# A nanobody against a charged helical surface of a LysR regulator

How does a binder grip a surface where arginines and lysine lie among glutamates and leucines? Burying a charged group costs it its water, so the binder must offer polar partners while also covering nonpolar carbon. The site that poses this problem is on a LysR family tcuABC transcriptional regulator from Pseudomonadota, and the binder is a nanobody (VHH).

The target sequence, possibly a single domain: MELRQLRYFVKIIEHGSLGRAALELEVGVSALSQQIAKLESELCTRLLNRSSMGGTPTSAGMAFLHHAQLSLR

The starting nanobody: QVQLVESGGGLVQPGGSLRLSCAASGFSSDPDAMGWYRQAPGKQRELVARFIYLGSPKYADSVKGRFTISGDNAKNTVYLQMNSLKPEDTAVYYCNARQYGIQIRSRADHYWGQGTQVTVSS

A model of the two together, with the target as the first chain:
């Protein structure tokens, strides 16, 4: 896991939208989506719901974020 | 300690070229973006160019077509190739790094170098 991928995930949740997060981060939506997919594959779980906006975390996604924040203190 | 160290500034004639370098150290993980800002005497600091990991570079309109930003991820270094320099490009050029946090709604952190002088004069 790269810490940049965690920062991307945080921005997606903050905006509630993959597209709006990509705009703030100044990356392509496809590149952002690919980074989250890599993180999901590494964790063997889905972190975001498959909505059209793609910005809503799953319960596993929120648990992952919580544990990552505690571990990086 | 996070440090950004600029180099490559100097005196050059109009129409000339310079290449600025900025080396980053002390980050626990790579920044989300690195770039160059400039400040002429009596003016506000302005964005010149931004290199974005996984994104396309951004440029101020006044430098498009003349300046090129590039990065070397293996060395945590960003470069600004400045061609067709004009007297109005005279400024102190500052390296900047941007890093987003891991808390929801945290603001990005910005880190700055000490600056390197670029002077374009006959």
């Amino acid at each position: 896991m790269e810490l940049r991928q965690l920062r991307y995930f945080v921005k997606i949740i903050e905006h509630g939208s993959l597209g709006r997060a990509a705009l703030e981060l100044e990356v392509g939506v496809s590149a952002l989506s690919q980074q989250i997919a890599k993180l999901e594959s590494e964790l063997c779980t889905r972190l975001l719901n498959r909505s059209s906006m793609g910005g809503t975390p799953t319960s596993a996604g929120m648990a992952f974020l919580h544990h990552a924040q505690l571990s990086l203190r | 300690q996070v440090q950004l160290v600029e180099s490559g500034g100097g005196l050059v004639q109009p129409g000339g070229s310079l290449r600025l370098s900025c080396a980053a150290s002390g980050f626990s993980s790579d920044p989300d973006a690195m770039g160059w800002y400039r400040q002429a005497p009596g003016k506000q600091r302005e964005l010149v160019a931004r290199f974005i990991y996984l994104g396309s570079p951004k440029y101020a309109d006044s430098v498009k077509g003349r300046f090129t930003i590039s990065g070397d991820n293996a060395k945590n270094t960003v470069y600004l190739q400045m061609n067709s320099l004009k007297p109005e490009d005279t400024a102190v050029y500052y390296c900047n790094a941007r890093q987003y946090g891991i808390q929801i709604r945290s603001r990005a952190d910005h880190y700055w170098g000490q600056g390197t002088q670029v002077t374009v004069s006959s």

All structures and outcomes here are computed, and none comes from an experiment. Numbering is sequential along each chain and follows no antibody scheme. Each mutant is made from, and compared with, the incumbent, the best design so far.

## Around the target's Arg4, Arg7 and Glu26

What do p.Tyr53Asn and p.Gly55Thr do together in CDR2? The mutant underperforms badly in silico. Tyr53 rests against the target's Arg4, whereas Asn53 hardly reaches it, and the binder's Asp30 loses its salt bridge to that arginine. Position 55 only grazes the target's Glu26 and Val27, before and after. Losing the ring may be the cost, but the paired substitutions cannot be separated.

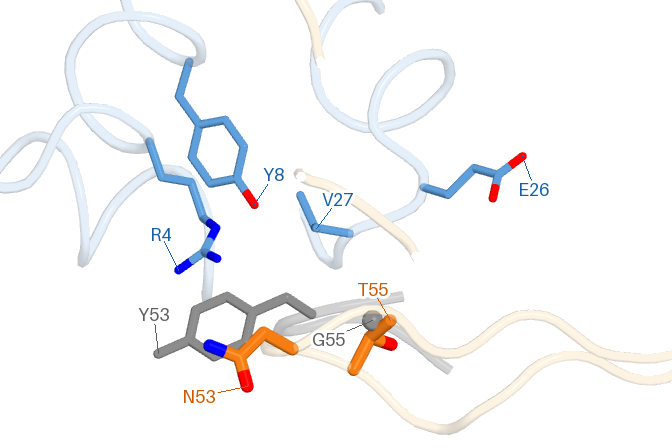
The p.Tyr53Asn and p.Gly55Thr substitutions with target Arg4, Tyr8, Glu26 and Val27; old side chains are gray, new ones orange and target residues blue. In every panel, a dashed line is a polar contact in that particular model; the discussion ignores those that don't recur across predictions.

How does p.Arg98Asp fare in CDR3? It comes out far behind in the prediction, with no reliable binding pose. Arg98 forms a salt bridge with the target's Glu26 and a hydrogen bond to the backbone of its Leu25. Aspartate would bring negative charge toward Glu26, so repulsion is a likely cause.

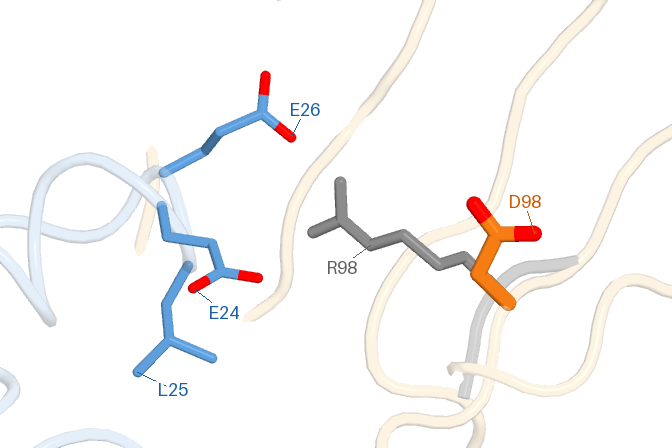
The p.Arg98Asp mutant overlaid on the earlier pose, with target Glu24, Leu25 and Glu26.

What follows from p.Asp32Asn in CDR1? It is predicted to impair binding severely, leaving the nanobody's placement uncertain. Asp32 pairs with the target's Arg7. Asparagine has nearly the same shape but is neutral, which suggests that the charge itself matters.

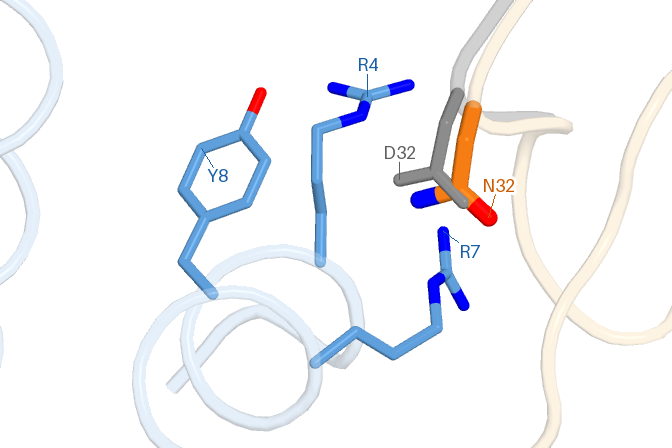
The p.Asp32Asn mutant overlaid on the earlier pose, with target Arg4, Arg7 and Tyr8.

And p.Arg98Lys? This mutant outperforms in silico and becomes the incumbent. Lys98 gives up arginine's bonds to the target's Leu25 and Glu26, only brushing the latter, while the target's Arg4 switches its salt bridge from the binder's Asp30 to Asp32. These contacts do not clearly explain the gain. They do suggest that aspartate's trouble here goes beyond losing arginine's bonds.

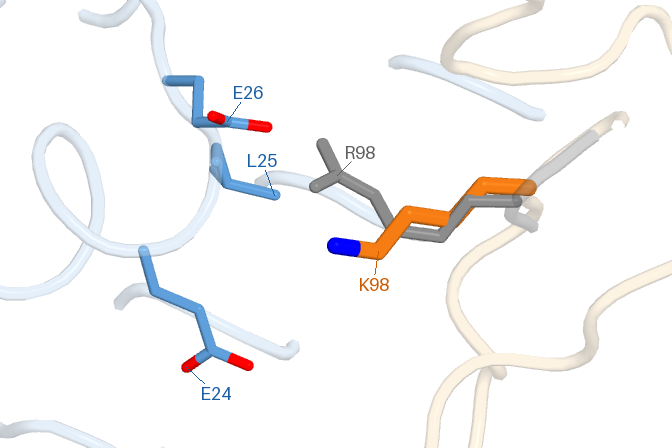
The p.Arg98Lys substitution with target Glu24, Leu25 and Glu26.

## CDR3 and CDR1 along the Arg7 helix

What is the effect of p.Tyr100Met in CDR3? The mutant is far inferior by the score. Tyr100 lies against the target's Arg7, Lys11 and Leu25 and hydrogen-bonds to the backbone of its Glu24. Methionine touches all of these but lacks the hydrogen bond, so nonpolar contact alone seems insufficient.

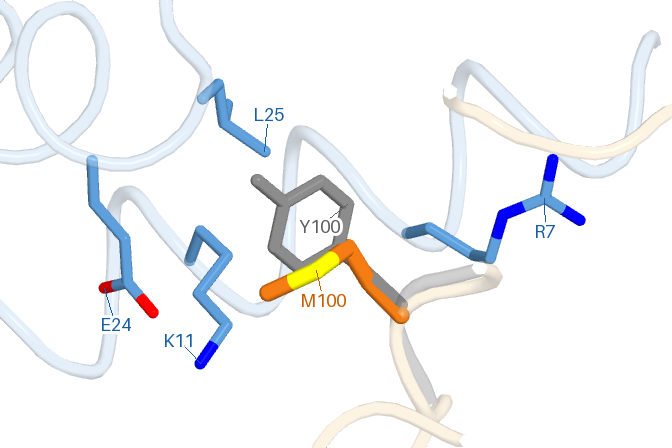
The p.Tyr100Met substitution with target Arg7, Lys11, Glu24 and Leu25.

How does CDR1 respond to p.Pro31Gly? The mutant falls far behind in the prediction and has no dependable pose. Pro31 accepts a hydrogen bond from the target's Arg4 through its backbone. Glycine has the same carbonyl, so the loss may lie in proline's ability to hold the loop in shape.

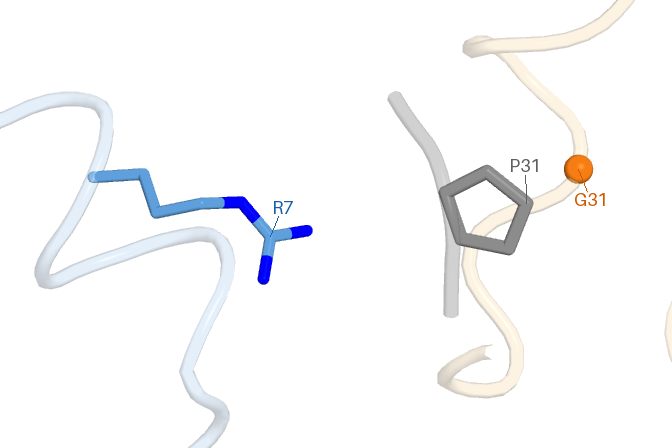
The p.Pro31Gly mutant overlaid on the earlier pose, with target Arg7.

What about p.Asp30Gly in CDR1 with p.Ile102Thr in CDR3? The pair is predicted to impair binding greatly. Asp30's backbone hydrogen bond to the target's Arg7 dwindles to a glancing contact. Ile102 sits against the target's Leu6 and Leu72 and bonds through its backbone to Gln69; the smaller, more polar threonine touches only Arg7 and Leu72. Either a looser CDR1 or poorer coverage of the leucines could be responsible.

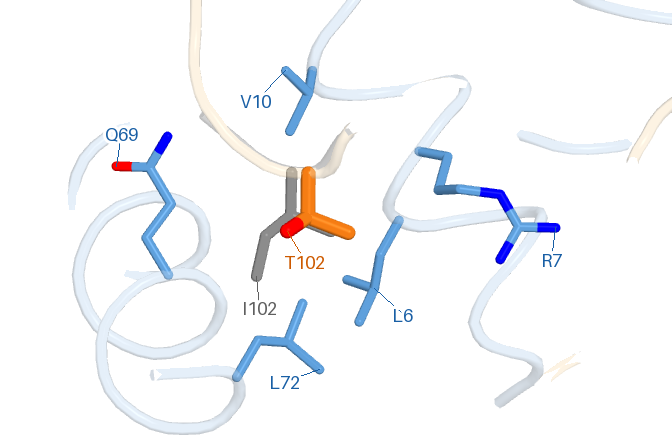
The p.Ile102Thr substitution with target Leu6, Arg7, Val10, Gln69 and Leu72.

Where does p.Tyr100Asn land? It underperforms by a wide margin in silico. Of tyrosine's partners on the target, asparagine retains only Leu25, and the binder's Asp32 loses its salt bridge to Arg4. Although asparagine can form hydrogen bonds, it appears too short to span this site.

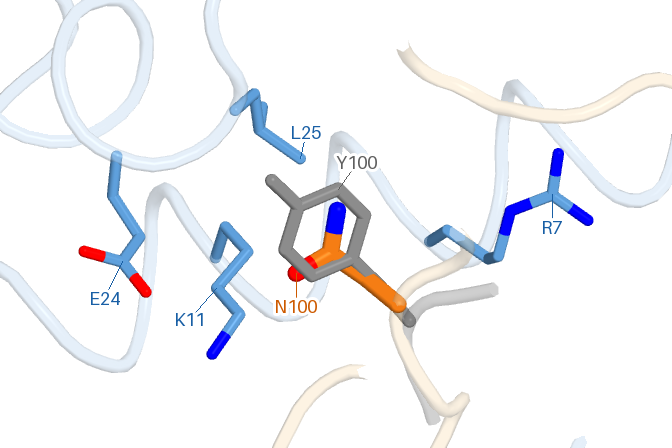
The p.Tyr100Asn substitution with target Arg7, Lys11, Glu24 and Leu25.

What happens when p.Ser29Asp in CDR1 accompanies p.Tyr100Glu? The mutant is much inferior by the score. Ser29 touches the target's Leu3 and hydrogen-bonds to Arg7; aspartate trades both for a salt bridge with Arg7. Glu100 keeps tyrosine's packing and pairs with the target's Lys11, but loses the hydrogen bond to Glu24 and sits near that residue's like charge.

The rest of the binder shifts too. Asp32 loses its bridge to Arg4 and leans on Arg7, Leu54 leaves the target's Tyr8 and Gln35, Ile52 meets Val27, and Tyr53 bonds backbone to backbone with Gly28. Whichever substitution is responsible, new salt bridges do not guarantee a better design.

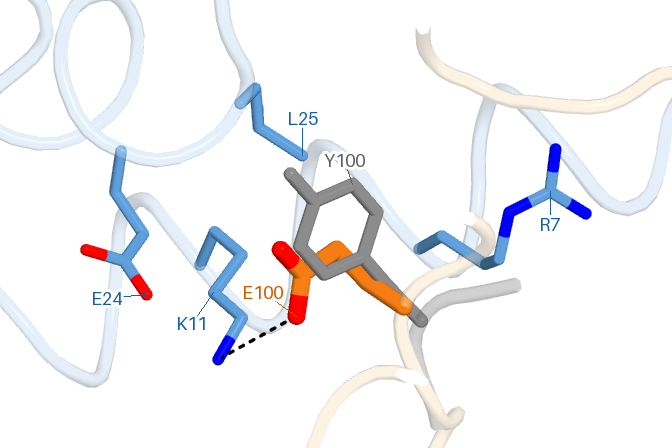
The p.Tyr100Glu substitution with target Arg7, Lys11, Glu24 and Leu25.

How does p.Gly101Tyr affect CDR3? It is predicted to impair binding sharply, and no trustworthy pose emerges. Gly101 only skims the target's Arg7 and Val10, so lost contacts explain little. The loop may need glycine's backbone freedom, or may lack room for a ring.

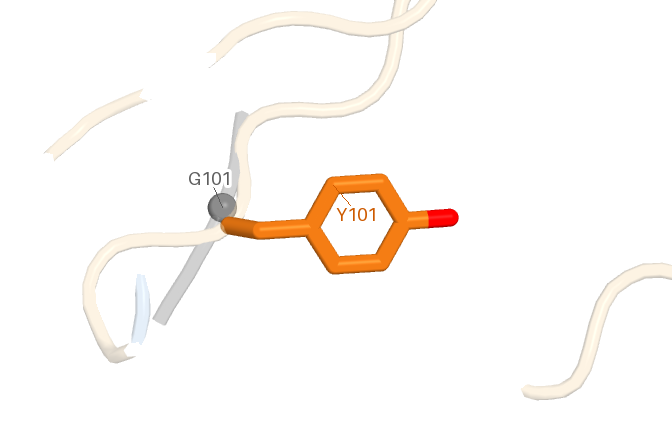
The p.Gly101Tyr mutant overlaid on the earlier pose, with no target residue close enough to draw.

## From Arg4 across to Glu14, Glu24 and Glu26

What comes of p.Tyr53His in CDR2 with p.Arg105Gly in CDR3? The mutant comes out ahead in the prediction and is the new incumbent, with Lys98 carried along. Histidine keeps a ring against the target's Arg4 and adds a hydrogen bond to it. Gly105 loses arginine's packing on the target's Glu14 but preserves the backbone hydrogen bond. The new bond to Arg4 is a plausible benefit, though neither substitution is tested alone.

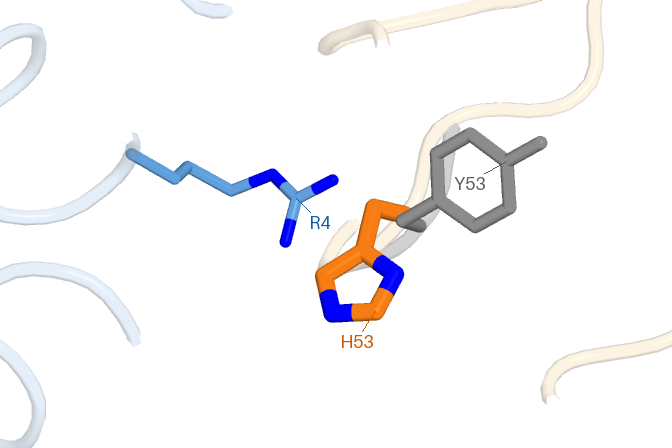
The p.Tyr53His substitution with target Arg4.

How does p.Tyr100Lys compare? It is far inferior by the score, with no settled pose. Tyr100 now rests on the target's Arg7, Lys11, Glu24 and Leu25 and still bonds to the Glu24 backbone. Lysine might suit Glu24, but it removes the ring and would put positive charge near Arg7 and Lys11.

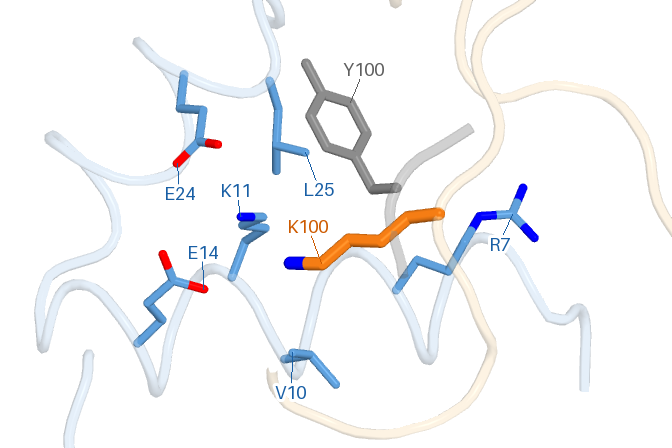
The p.Tyr100Lys mutant overlaid on the earlier pose, with target Arg7, Val10, Lys11, Glu14, Glu24 and Leu25.

What of p.Gly55Leu together with p.Tyr100Arg? The mutant underperforms heavily in silico and cannot be placed with confidence. Leucine adds bulk where Gly55 just grazes the target's Glu26 and Val27. Arginine replaces tyrosine's ring and hydroxyl and would face the same positive neighbours as lysine. Either could contribute, although every replacement of Tyr100 on its own has also been costly.

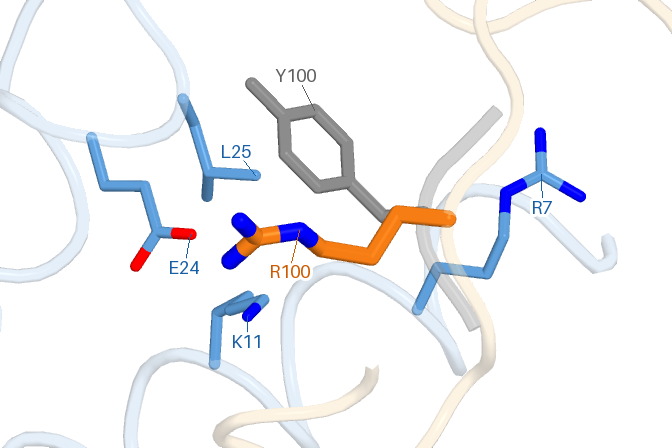
The p.Tyr100Arg substitution overlaid on the earlier pose, with target Arg7, Lys11, Glu24 and Leu25.

What do p.Arg50Tyr in CDR2 and p.Gly105Val in CDR3 produce? They are predicted to impair binding drastically, leaving no credible pose. Arg50 lies against the target's Glu26 and forms a salt bridge that tyrosine cannot make. Branched valine might also disturb Gly105's backbone bond to the target's Glu14. The two effects remain entangled.

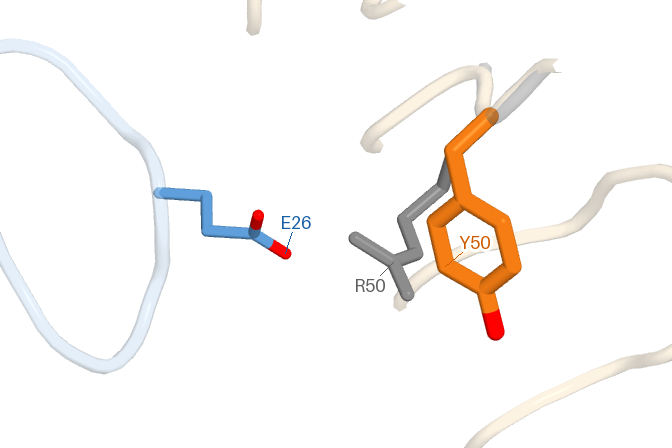
The p.Arg50Tyr substitution overlaid on the earlier pose, with target Glu26.

## CDR1 at Arg4 and Arg7

What does p.Pro31Gln do? It comes out far behind in the prediction. Proline's backbone bond to the target's Arg4 disappears, and glutamine makes no lasting contact. The binder's Ser29 lets go of Leu3 and Arg7, and its Ile104 leaves Leu65. Arg7 gains a salt bridge from Asp30 and a bond from the Tyr100 backbone, evidently without making up the loss. As with glycine, the result suggests that proline organizes the loop.

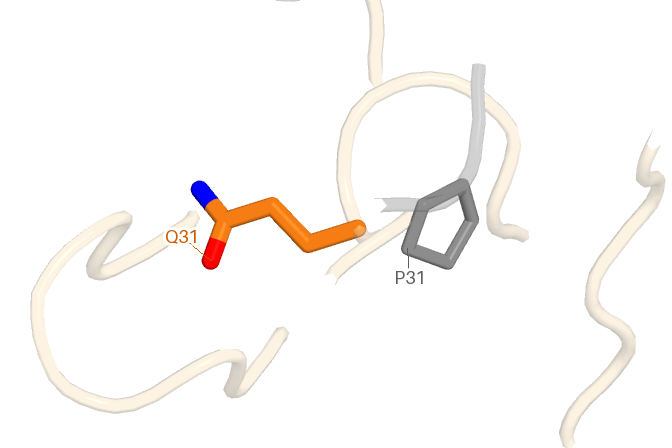
The p.Pro31Gln substitution, with the old binder overlaid on the new pose and no target residue close enough to draw.

How does p.Asp32Phe turn out? The mutant is greatly inferior by the score, and its pose is uncertain. Asp32 bridges the target's Arg4 and Arg7. An aromatic ring can stack on arginine but, like asparagine, supplies no negative charge, which is probably what this position needs.

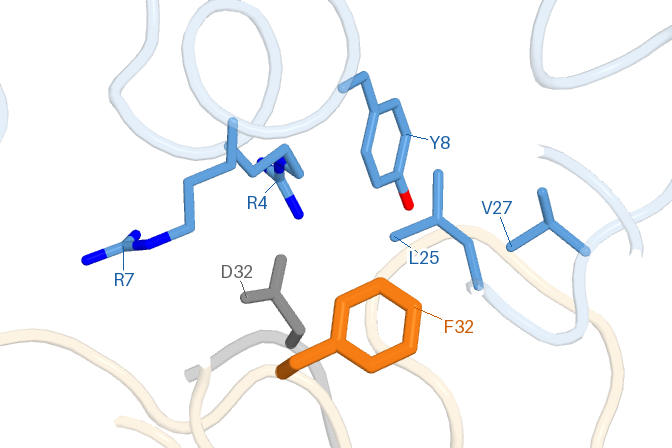
The p.Asp32Phe substitution with target Arg4, Arg7, Tyr8, Leu25 and Val27.

## The whole interface

The best design carries p.Tyr53His, p.Arg98Lys and p.Arg105Gly. It outperforms the starting nanobody in silico, and its interface is predicted with confidence.

Its sequence: QVQLVESGGGLVQPGGSLRLSCAASGFSSDPDAMGWYRQAPGKQRELVARFIHLGSPKYADSVKGRFTISGDNAKNTVYLQMNSLKPEDTAVYYCNAKQYGIQIGSRADHYWGQGTQVTVSS

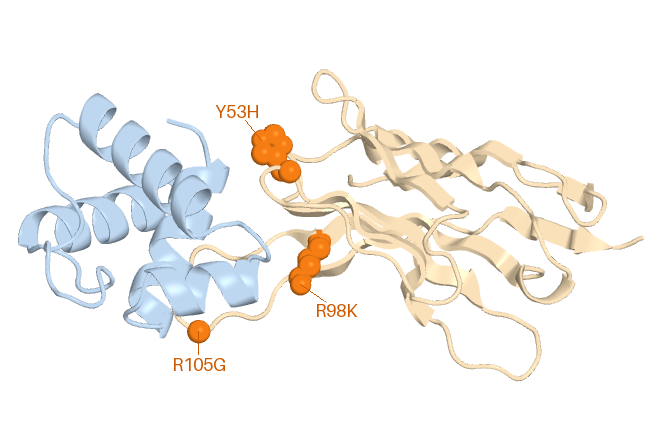
The final complex, with the target pale blue, the binder pale orange and side chains that differ from the start as orange spheres.

At the target's Arg4 and Arg7, the predictions favor a negative charge at binder position 32, a shape-setting proline at 31 and, less certainly, a hydrogen-bonding ring at 53. They favor tyrosine at 100, apparently because it both packs among Arg7, Lys11 and Leu25 and bonds to the Glu24 backbone. Near Glu26, they prefer lysine to arginine at 98 and keep Arg50 as the salt-bridge partner, though that residue is never changed alone.

The modelled interface also sets the binder's nonpolar Leu54 on Tyr8 and Gln35, Ile102 on Leu6 and Leu72, and Ile104 on Glu14 and Leu65, with the backbone at 105 bonded to Glu14. Their individual importance is untested. The predictions argue against neutralizing position 32, placing an acid at 98, replacing Pro31 or Tyr100, and putting a bulky ring at 101.